# A minibinder interface on the bacterial UPF0102 protein VP0448

The starting design was a 65-residue minibinder that lay against its target, the bacterial UPF0102 protein VP0448, mainly through one helix and one strand. All structures and binding outcomes described here were predicted by computation, and none was measured.

Target sequence: MGLFSKRQIGNQYETLAKQYLQRQGLRFLDQNYLTKFGEIDLIFQQDETIVFVEVKYRKNDHFGSAAEMVTNAKMRKLIKTAQVWLSQQRTMNTIDYRFDVIAIHDSGRDINWIQNAISEG

Starting binder sequence: MIILTVPPELRMNVALAASELFHRLGRPFSGQVDEDGKLYLNGVEDYKLKEDLDRIIAKLKEEEQ

This is the structural model for those sequences.
Amino acid sequence: MGLFSKRQIGNQYETLAKQYLQRQGLRFLDQNYLTKFGEIDLIFQQDETIVFVEVKYRKNDHFGSAAEMVTNAKMRKLIKTAQVWLSQQRTMNTIDYRFDVIAIHDSGRDINWIQNAISEG
Amino acid sequence: MIILTVPPELRMNVALAASELFHRLGRPFSGQVDEDGKLYLNGVEDYKLKEDLDRIIAKLKEEEQ
Repeated sequence: MGLFSKRQIGNQYETLAKQYLQRQGLRFLDQNYLTKFGEIDLIFQQDETIVFVEVKYRKNDHFGSAAEMVTNAKMRKLIKTAQVWLSQQRTMNTIDYRFDVIAIHDSGRDINWIQNAISEG
Repeated sequence: MIILTVPPELRMNVALAASELFHRLGRPFSGQVDEDGKLYLNGVEDYKLKEDLDRIIAKLKEEEQ
């Protein structure tokens, strides 16, 4: 038995989510995009739309504890971080974008894709 | 198709909890939120699943308070 660091465990599940979305036909752009506001786990493109992805690992034994909820503060940080990424794309055109969530259960054997799960409203 | 109307602040967490429920039931899951904020979940709507989802929504509303 070995102890996995938080980085090693996160990388494992982010890799599964990345491979899943690539199999769905999305084009990978970046991962672990970090700013002073926060971090975005994965960034993809589907057609003309940029897809910012949050990866969530769910343990089997309990439902939605407060420790595993995504807070409004976390959602605002994700949005600010995405806006920084968008501002760095050198285009005069409006960029279409959305936020998706990949929920991973059962050590990666069950991967659920929730599209447009975070809204600015 | 299952359609849920959920307050904006709860939509992601409801979808995550529904993902957990579908996993425990052994059902395939997909979900999306439309422009009007309705959460669409894959599957055949039945009264037991709808009751479980309504219970999840009620619980999450209480935890927000």

In the binder's first helix, Met12 sat among target Val70, Met75, Val101 and Ile118, and Asn13 hydrogen-bonded to the backbone of target Val70. Binder Ala15 met target Ile114, and binder Leu16 lay against target Lys56 and Arg58. Further along, binder Ser19 hydrogen-bonded to target His105 and Asn112, and binder His23 to target Asn60 and Asp110.

The binder's second strand paired, through the backbones of Gly31 and Val33, with target Trp113 and Gln115. From its second helix, Ile56 and Leu60 reached target Phe63 and Met69, respectively. Each variant was built on the best design available at the time, called the template.

## The paired strand and its surroundings

Under G31A, predicted binding to the target was better. Binder residue 31 kept its backbone hydrogen bonds with target Trp113 and Gln115, and its new methyl group rested on target Ile114, although binder Ser19 lost its packing against target Asn112. Alanine probably helped by covering a hydrophobic side chain and making the strand less flexible. This variant became the template.

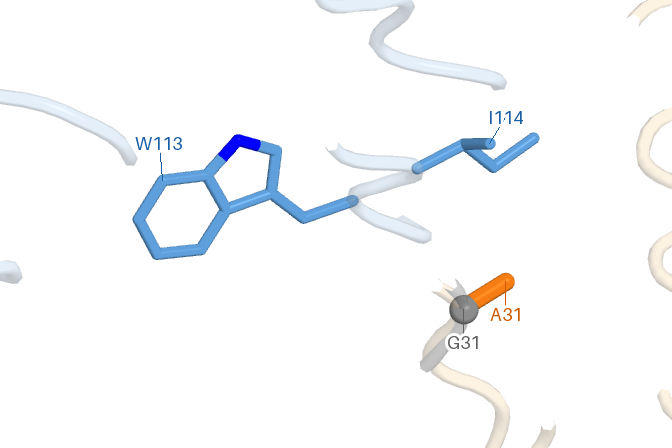
G31A beside target Trp113 and Ile114, with the old side chain in gray, the new one in orange and target residues in blue. Dashes in these pictures mark polar contacts in a single prediction; the text follows the consensus of the predictions, so the two can differ.

The T5D variant looked like a worse binder than the template in the prediction. Neither threonine nor aspartate at this binder loop position made a lasting contact with the target. Binder Leu16 gained a contact with target Ile114, but that did not explain the decline.

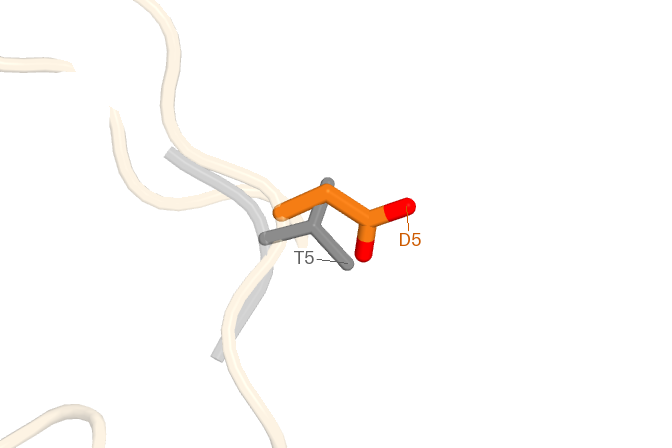
T5D, with no target residue close enough to be drawn.

With L16K/V33I, the binder was expected to bind far less strongly. In the template, binder Leu16 lay against target Lys56, while binder Val33 paired with target Gln115 and touched Asn116 beside it. The variant could not be placed reliably on the target. A lysine near the target's basic residues may have been repelled, or isoleucine may have crowded the strand pairing, but the two effects could not be separated.

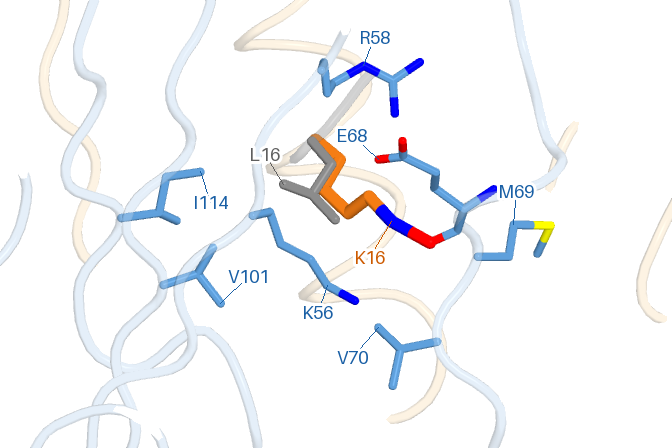
L16K among target Lys56, Arg58, Met69, Val70 and Ile114.

Under E20D/L21I/Q32Y, computed binding was essentially unaffected. Binder residue 20 exchanged its contact with target His105 for a salt bridge with target Arg58, which binder Leu16 now also touched. Binder residue 21 lost its contact with target Phe63, and the new tyrosine leaned on target Gln115 as glutamine had. Gains and losses may have cancelled, and the template was retained.

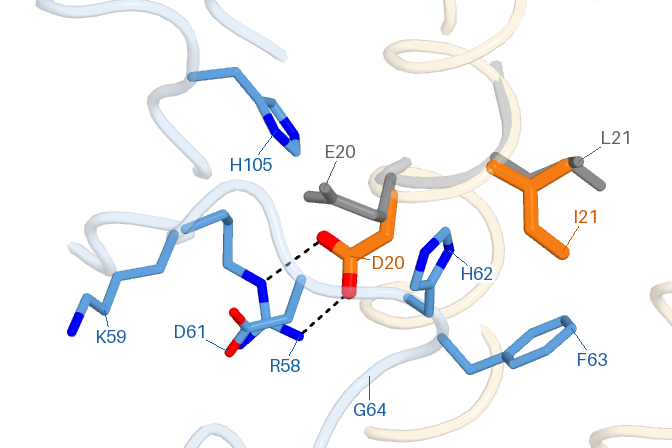
E20D and L21I near target Arg58, Phe63 and His105.

The A15T/Q32S variant was predicted to be a far worse binder than the template. Binder Ala15 had rested on target Ile114 and binder Gln32 on target Gln115, but the variant had no well-defined binding position. A branched, polar threonine may have fitted poorly where a methyl group sufficed, though shortening residue 32 could also have contributed.

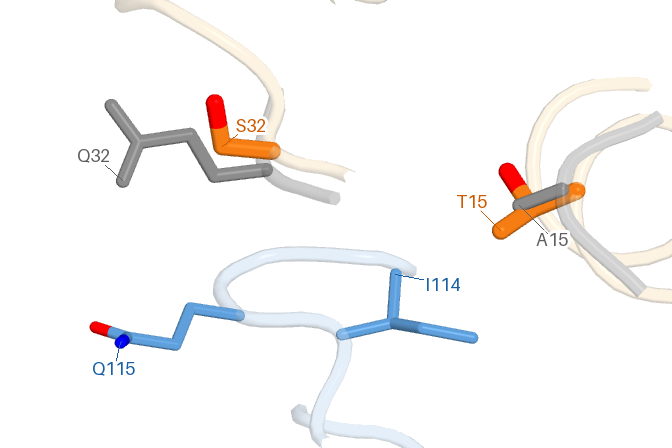
A15T and Q32S beside target Ile114 and Gln115.

Once mutated by S19H/Q32T, the binder was expected to hold the target much more weakly. No dependable complex emerged. The small hydroxyl of binder Ser19 had hydrogen-bonded to target His105 and Asn112, and an imidazole ring was plausibly too large for that space. The simultaneous mutation opposite target Gln115 left the cause uncertain.

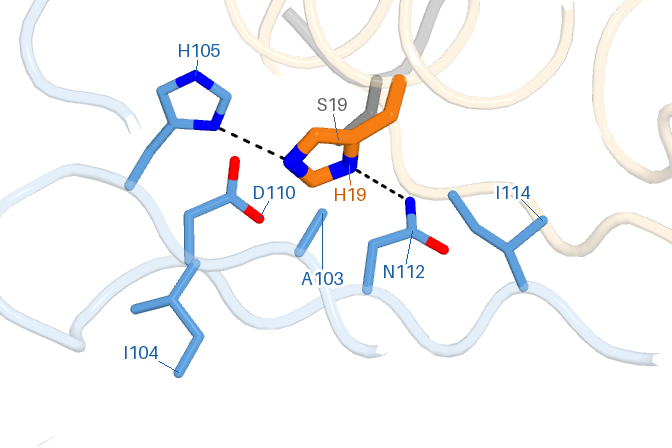
S19H near target His105, Asp110, Asn112 and Ile114.

Under Q32Y/E35D, modelled binding improved. Binder Tyr32 kept the contact with target Gln115, while binder loop residue 35 had no stable partner before or after. Tyrosine suits strands and offers a broad face to a neighbouring side chain, but it had also appeared in the neutral E20D/L21I/Q32Y variant, so the gain could not be assigned to it alone. Both mutations were carried forward.

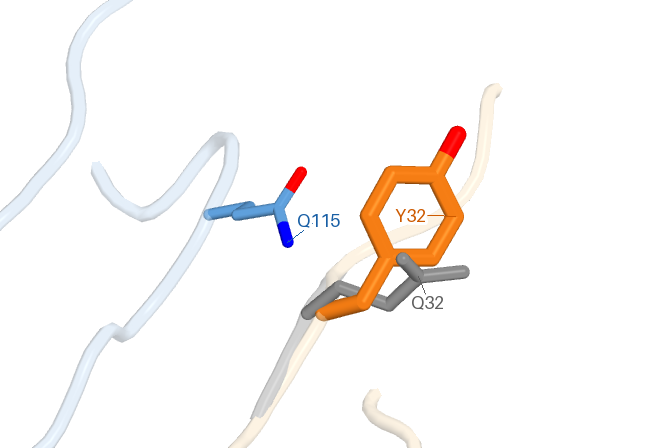
Q32Y beside target Gln115.

## The first helix and its flanking contacts

The E20A/H23N/Y32R variant looked, in the prediction, like a far poorer binder. In the new template, binder Glu20 formed a salt bridge with target Arg58, and binder His23 lay against target His105, Asp106 and Asp110, hydrogen-bonding to the last. The mutations removed that acid, the histidine ring and the tyrosine facing target Gln115. Any of these losses might explain why the variant found no clear position on the target.

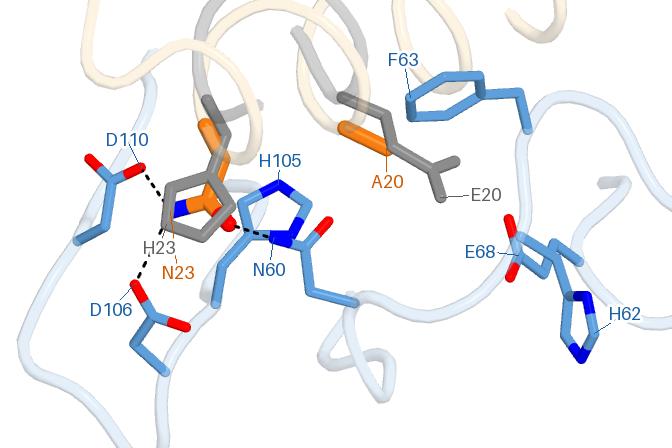
H23N and E20A near target Asn60, His105, Asp106 and Asp110.

With E20Q/I56E/L60F, the binder was predicted to bind far less strongly. Binder Gln20 touched target Phe63 and hydrogen-bonded to target His105, but the salt bridge with target Arg58 was gone. Binder residue 56 still only grazed target Phe63, and binder residue 60 still met target Met69. The lost charge pair was one possible cause, and disturbed packing of the second helix was another.

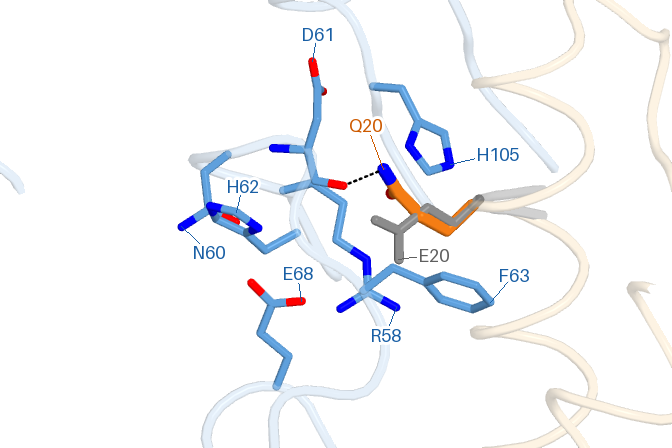
E20Q near target Arg58, Phe63 and His105.

Under R11K, computed binding was far worse. Binder Arg11 had only brushed target Ala117 and Ser119, whereas lysine formed a hydrogen bond to that serine. The contacts did not account for so large a loss, which showed that preserving the positive charge was not sufficient here.

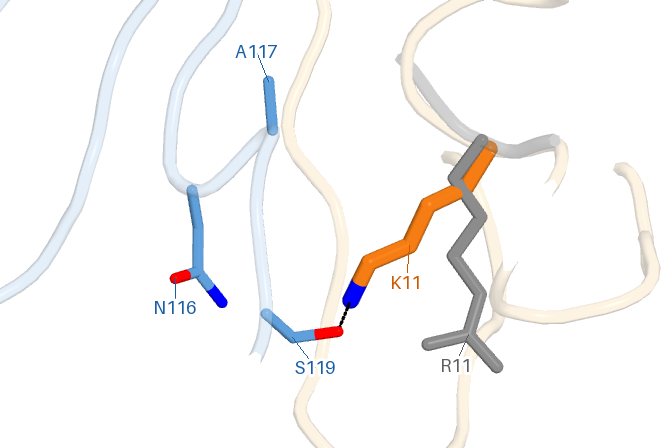
R11K near target Asn116, Ala117 and Ser119.

The F29L variant was modelled as a much worse binder than the template. This binder loop residue kept its backbone hydrogen bond and packing with target Asn112 but no longer reached target Ile114, and binder His23 lost its packing against target Asp110. The aromatic ring may have supported this end of the interface in a way that the smaller leucine could not.

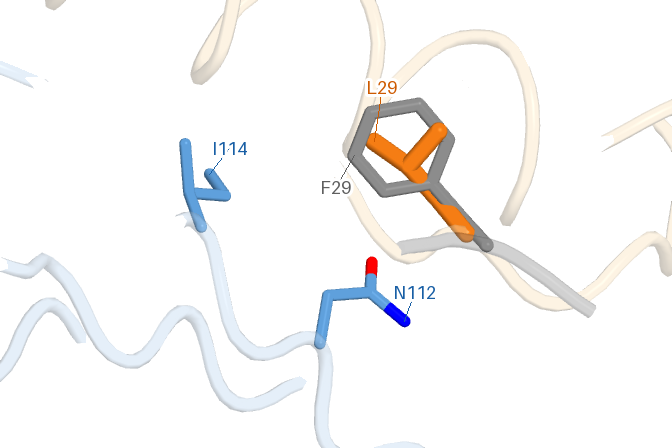
F29L beside target Asn112 and Ile114.

Carrying L21I/L25N, the binder was expected to bind less strongly. Neither leucine had made a persistent target contact in the template. Binder Ile21 gained one with target Phe63, while binder Asn25 made none. The contacts therefore left the decline unexplained, although both replacements generally favor helices less than leucine does.

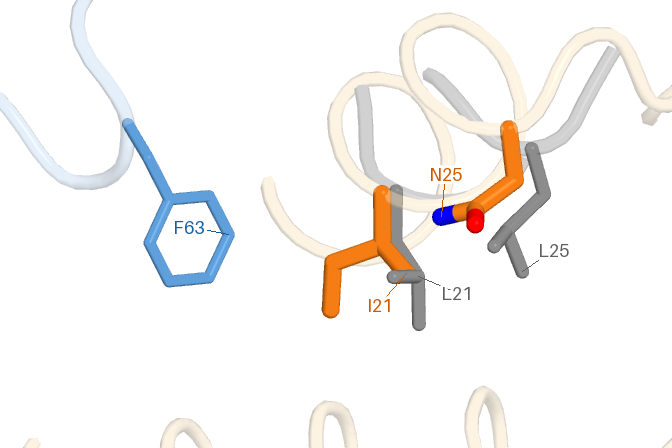
L21I and L25N with target Phe63.

Under S19A/E20A/H23E, predicted binding fell sharply, and the binder's placement became uncertain. The mutations removed the hydroxyl that bonded to target His105 and Asn112 and the acid that paired with target Arg58. They also put a negative charge where histidine had bonded to target Asp110. Lost polar pairing and charge repulsion were both plausible causes.

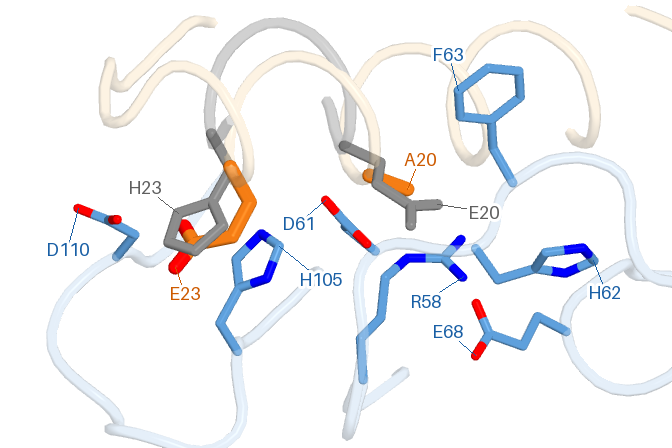
H23E and E20A near target Arg58, His105 and Asp110.

The L16G variant looked like a far worse binder by computation, with no trustworthy arrangement on the target. Binder Leu16 had rested against target Lys56, whose long side chain offers a nonpolar surface. Glycine removed that packing and probably also loosened the middle of the binding helix.

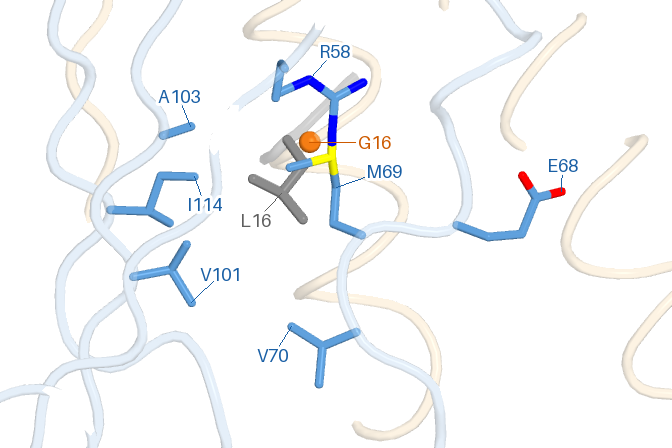
L16G among target Arg58, Met69, Val70, Val101 and Ile114.

## The strand's end and the surface around target Arg58

With D34N, the binder was expected to bind about as strongly as before. Binder Asp34 had made only marginal contact with target Asn116, and asparagine made no lasting contact. The charge at this edge seemed to matter little, and the mutation was not adopted.

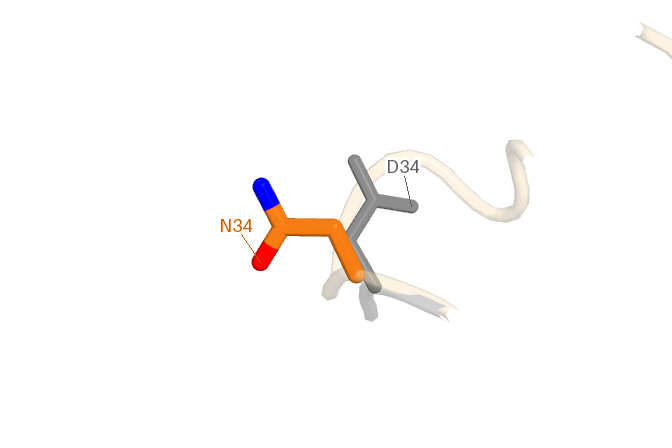
D34N, with no target residue near enough to be shown.

Under N13V/E20R, modelled binding was far worse, and no reliable complex was obtained. Binder Asn13 had touched target Met69 and hydrogen-bonded to the backbone of target Val70, a bond that a valine side chain cannot make. Arginine at binder position 20 reversed the charge facing target Arg58. Either mutation could have been responsible.

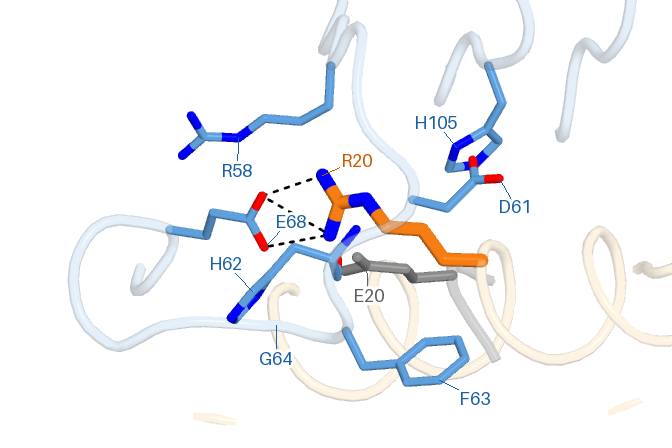
E20R near target Arg58, Phe63, Glu68 and His105.

The E20D/L25N/L49I variant was predicted to be a better binder than the template, and replaced it. Binder Asp20 kept the salt bridge with target Arg58, and binder Leu16 gained a contact with that arginine. Binder residues 25 and 49 remained without stable target contacts, while binder Phe29 and Leu60 drew away from target Ile114 and Met69, respectively.

The shorter acid may have settled the arginine against the helix. However, E20D had earlier appeared in a neutral variant and L25N in a worse one, so the gain could be credited only to the combination. It also suggested that losing contact with target Ile114 was not the whole explanation for F29L.

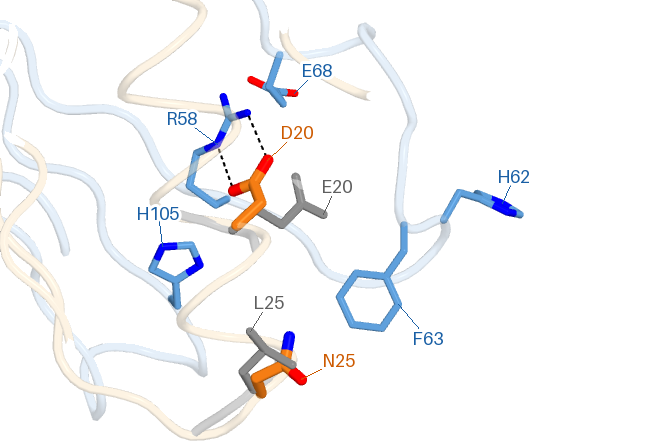
E20D and L25N with target Arg58, Phe63 and His105.

With D20E/Y32K, the binder was expected to bind less strongly. Binder Glu20 only skimmed target Arg58, Phe63 and His105, forming no salt bridge, and binder Leu16 lost its contact with the arginine. Binder Lys32 still lay against target Gln115. Glutamate had formed the bridge in an earlier template, so its length may not have been the sole cause, and the loss of tyrosine may have contributed. The variant was set aside.

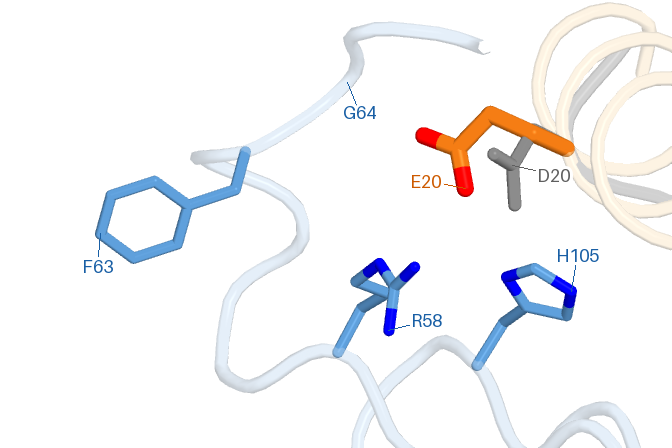
D20E near target Arg58, Phe63 and His105.

## The interface as a whole

The best design overall carried E20D/L25N/G31A/Q32Y/E35D/L49I. It was predicted to bind far better than the starting design, and its interface was modelled with confidence.

Final binder sequence: MIILTVPPELRMNVALAASDLFHRNGRPFSAYVDDDGKLYLNGVEDYKIKEDLDRIIAKLKEEEQ

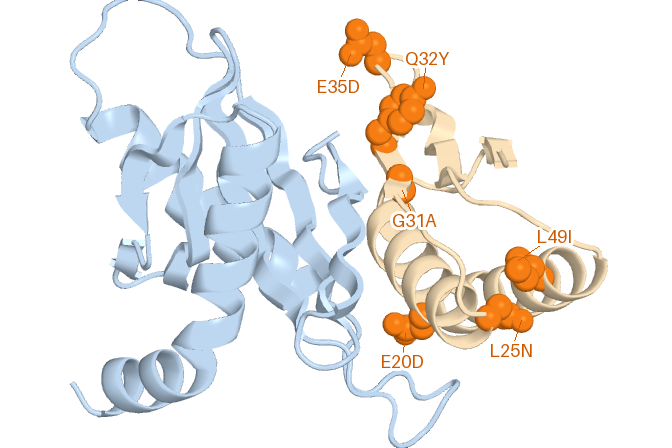
The final complex, with the target in pale blue, the binder in pale orange and side chains that differ from the start as orange spheres.

The predictions favored a binder strand paired with target Trp113 and Gln115 through positions 31 and 33. Alanine at binder position 31, covering target Ile114, was the only gain traced to a single mutation. Tyrosine at 32 was favored in combination, and phenylalanine was strongly preferred to leucine at 29.

Along the binder's first helix, the favored pattern began with nonpolar packing: Met12 in the target's hydrophobic cluster (never varied), a small Ala15 against target Ile114, and Leu16 along target Arg58. Polar side chains completed it, with binder Asn13 bonding to the backbone of target Val70, binder Ser19 to target His105 and Asn112, and binder His23 to target Asp110. An acid at binder position 20, aspartate in the best design, paired with target Arg58.

The predictions argued directly against glycine at binder position 16, lysine at 11 and aspartate at 5. With less certainty, because these mutations came in groups, they also disfavored larger side chains at 15 or 19, positive charge at 16 or 20, and removal of the polar groups at 13, 19, 20 or 23.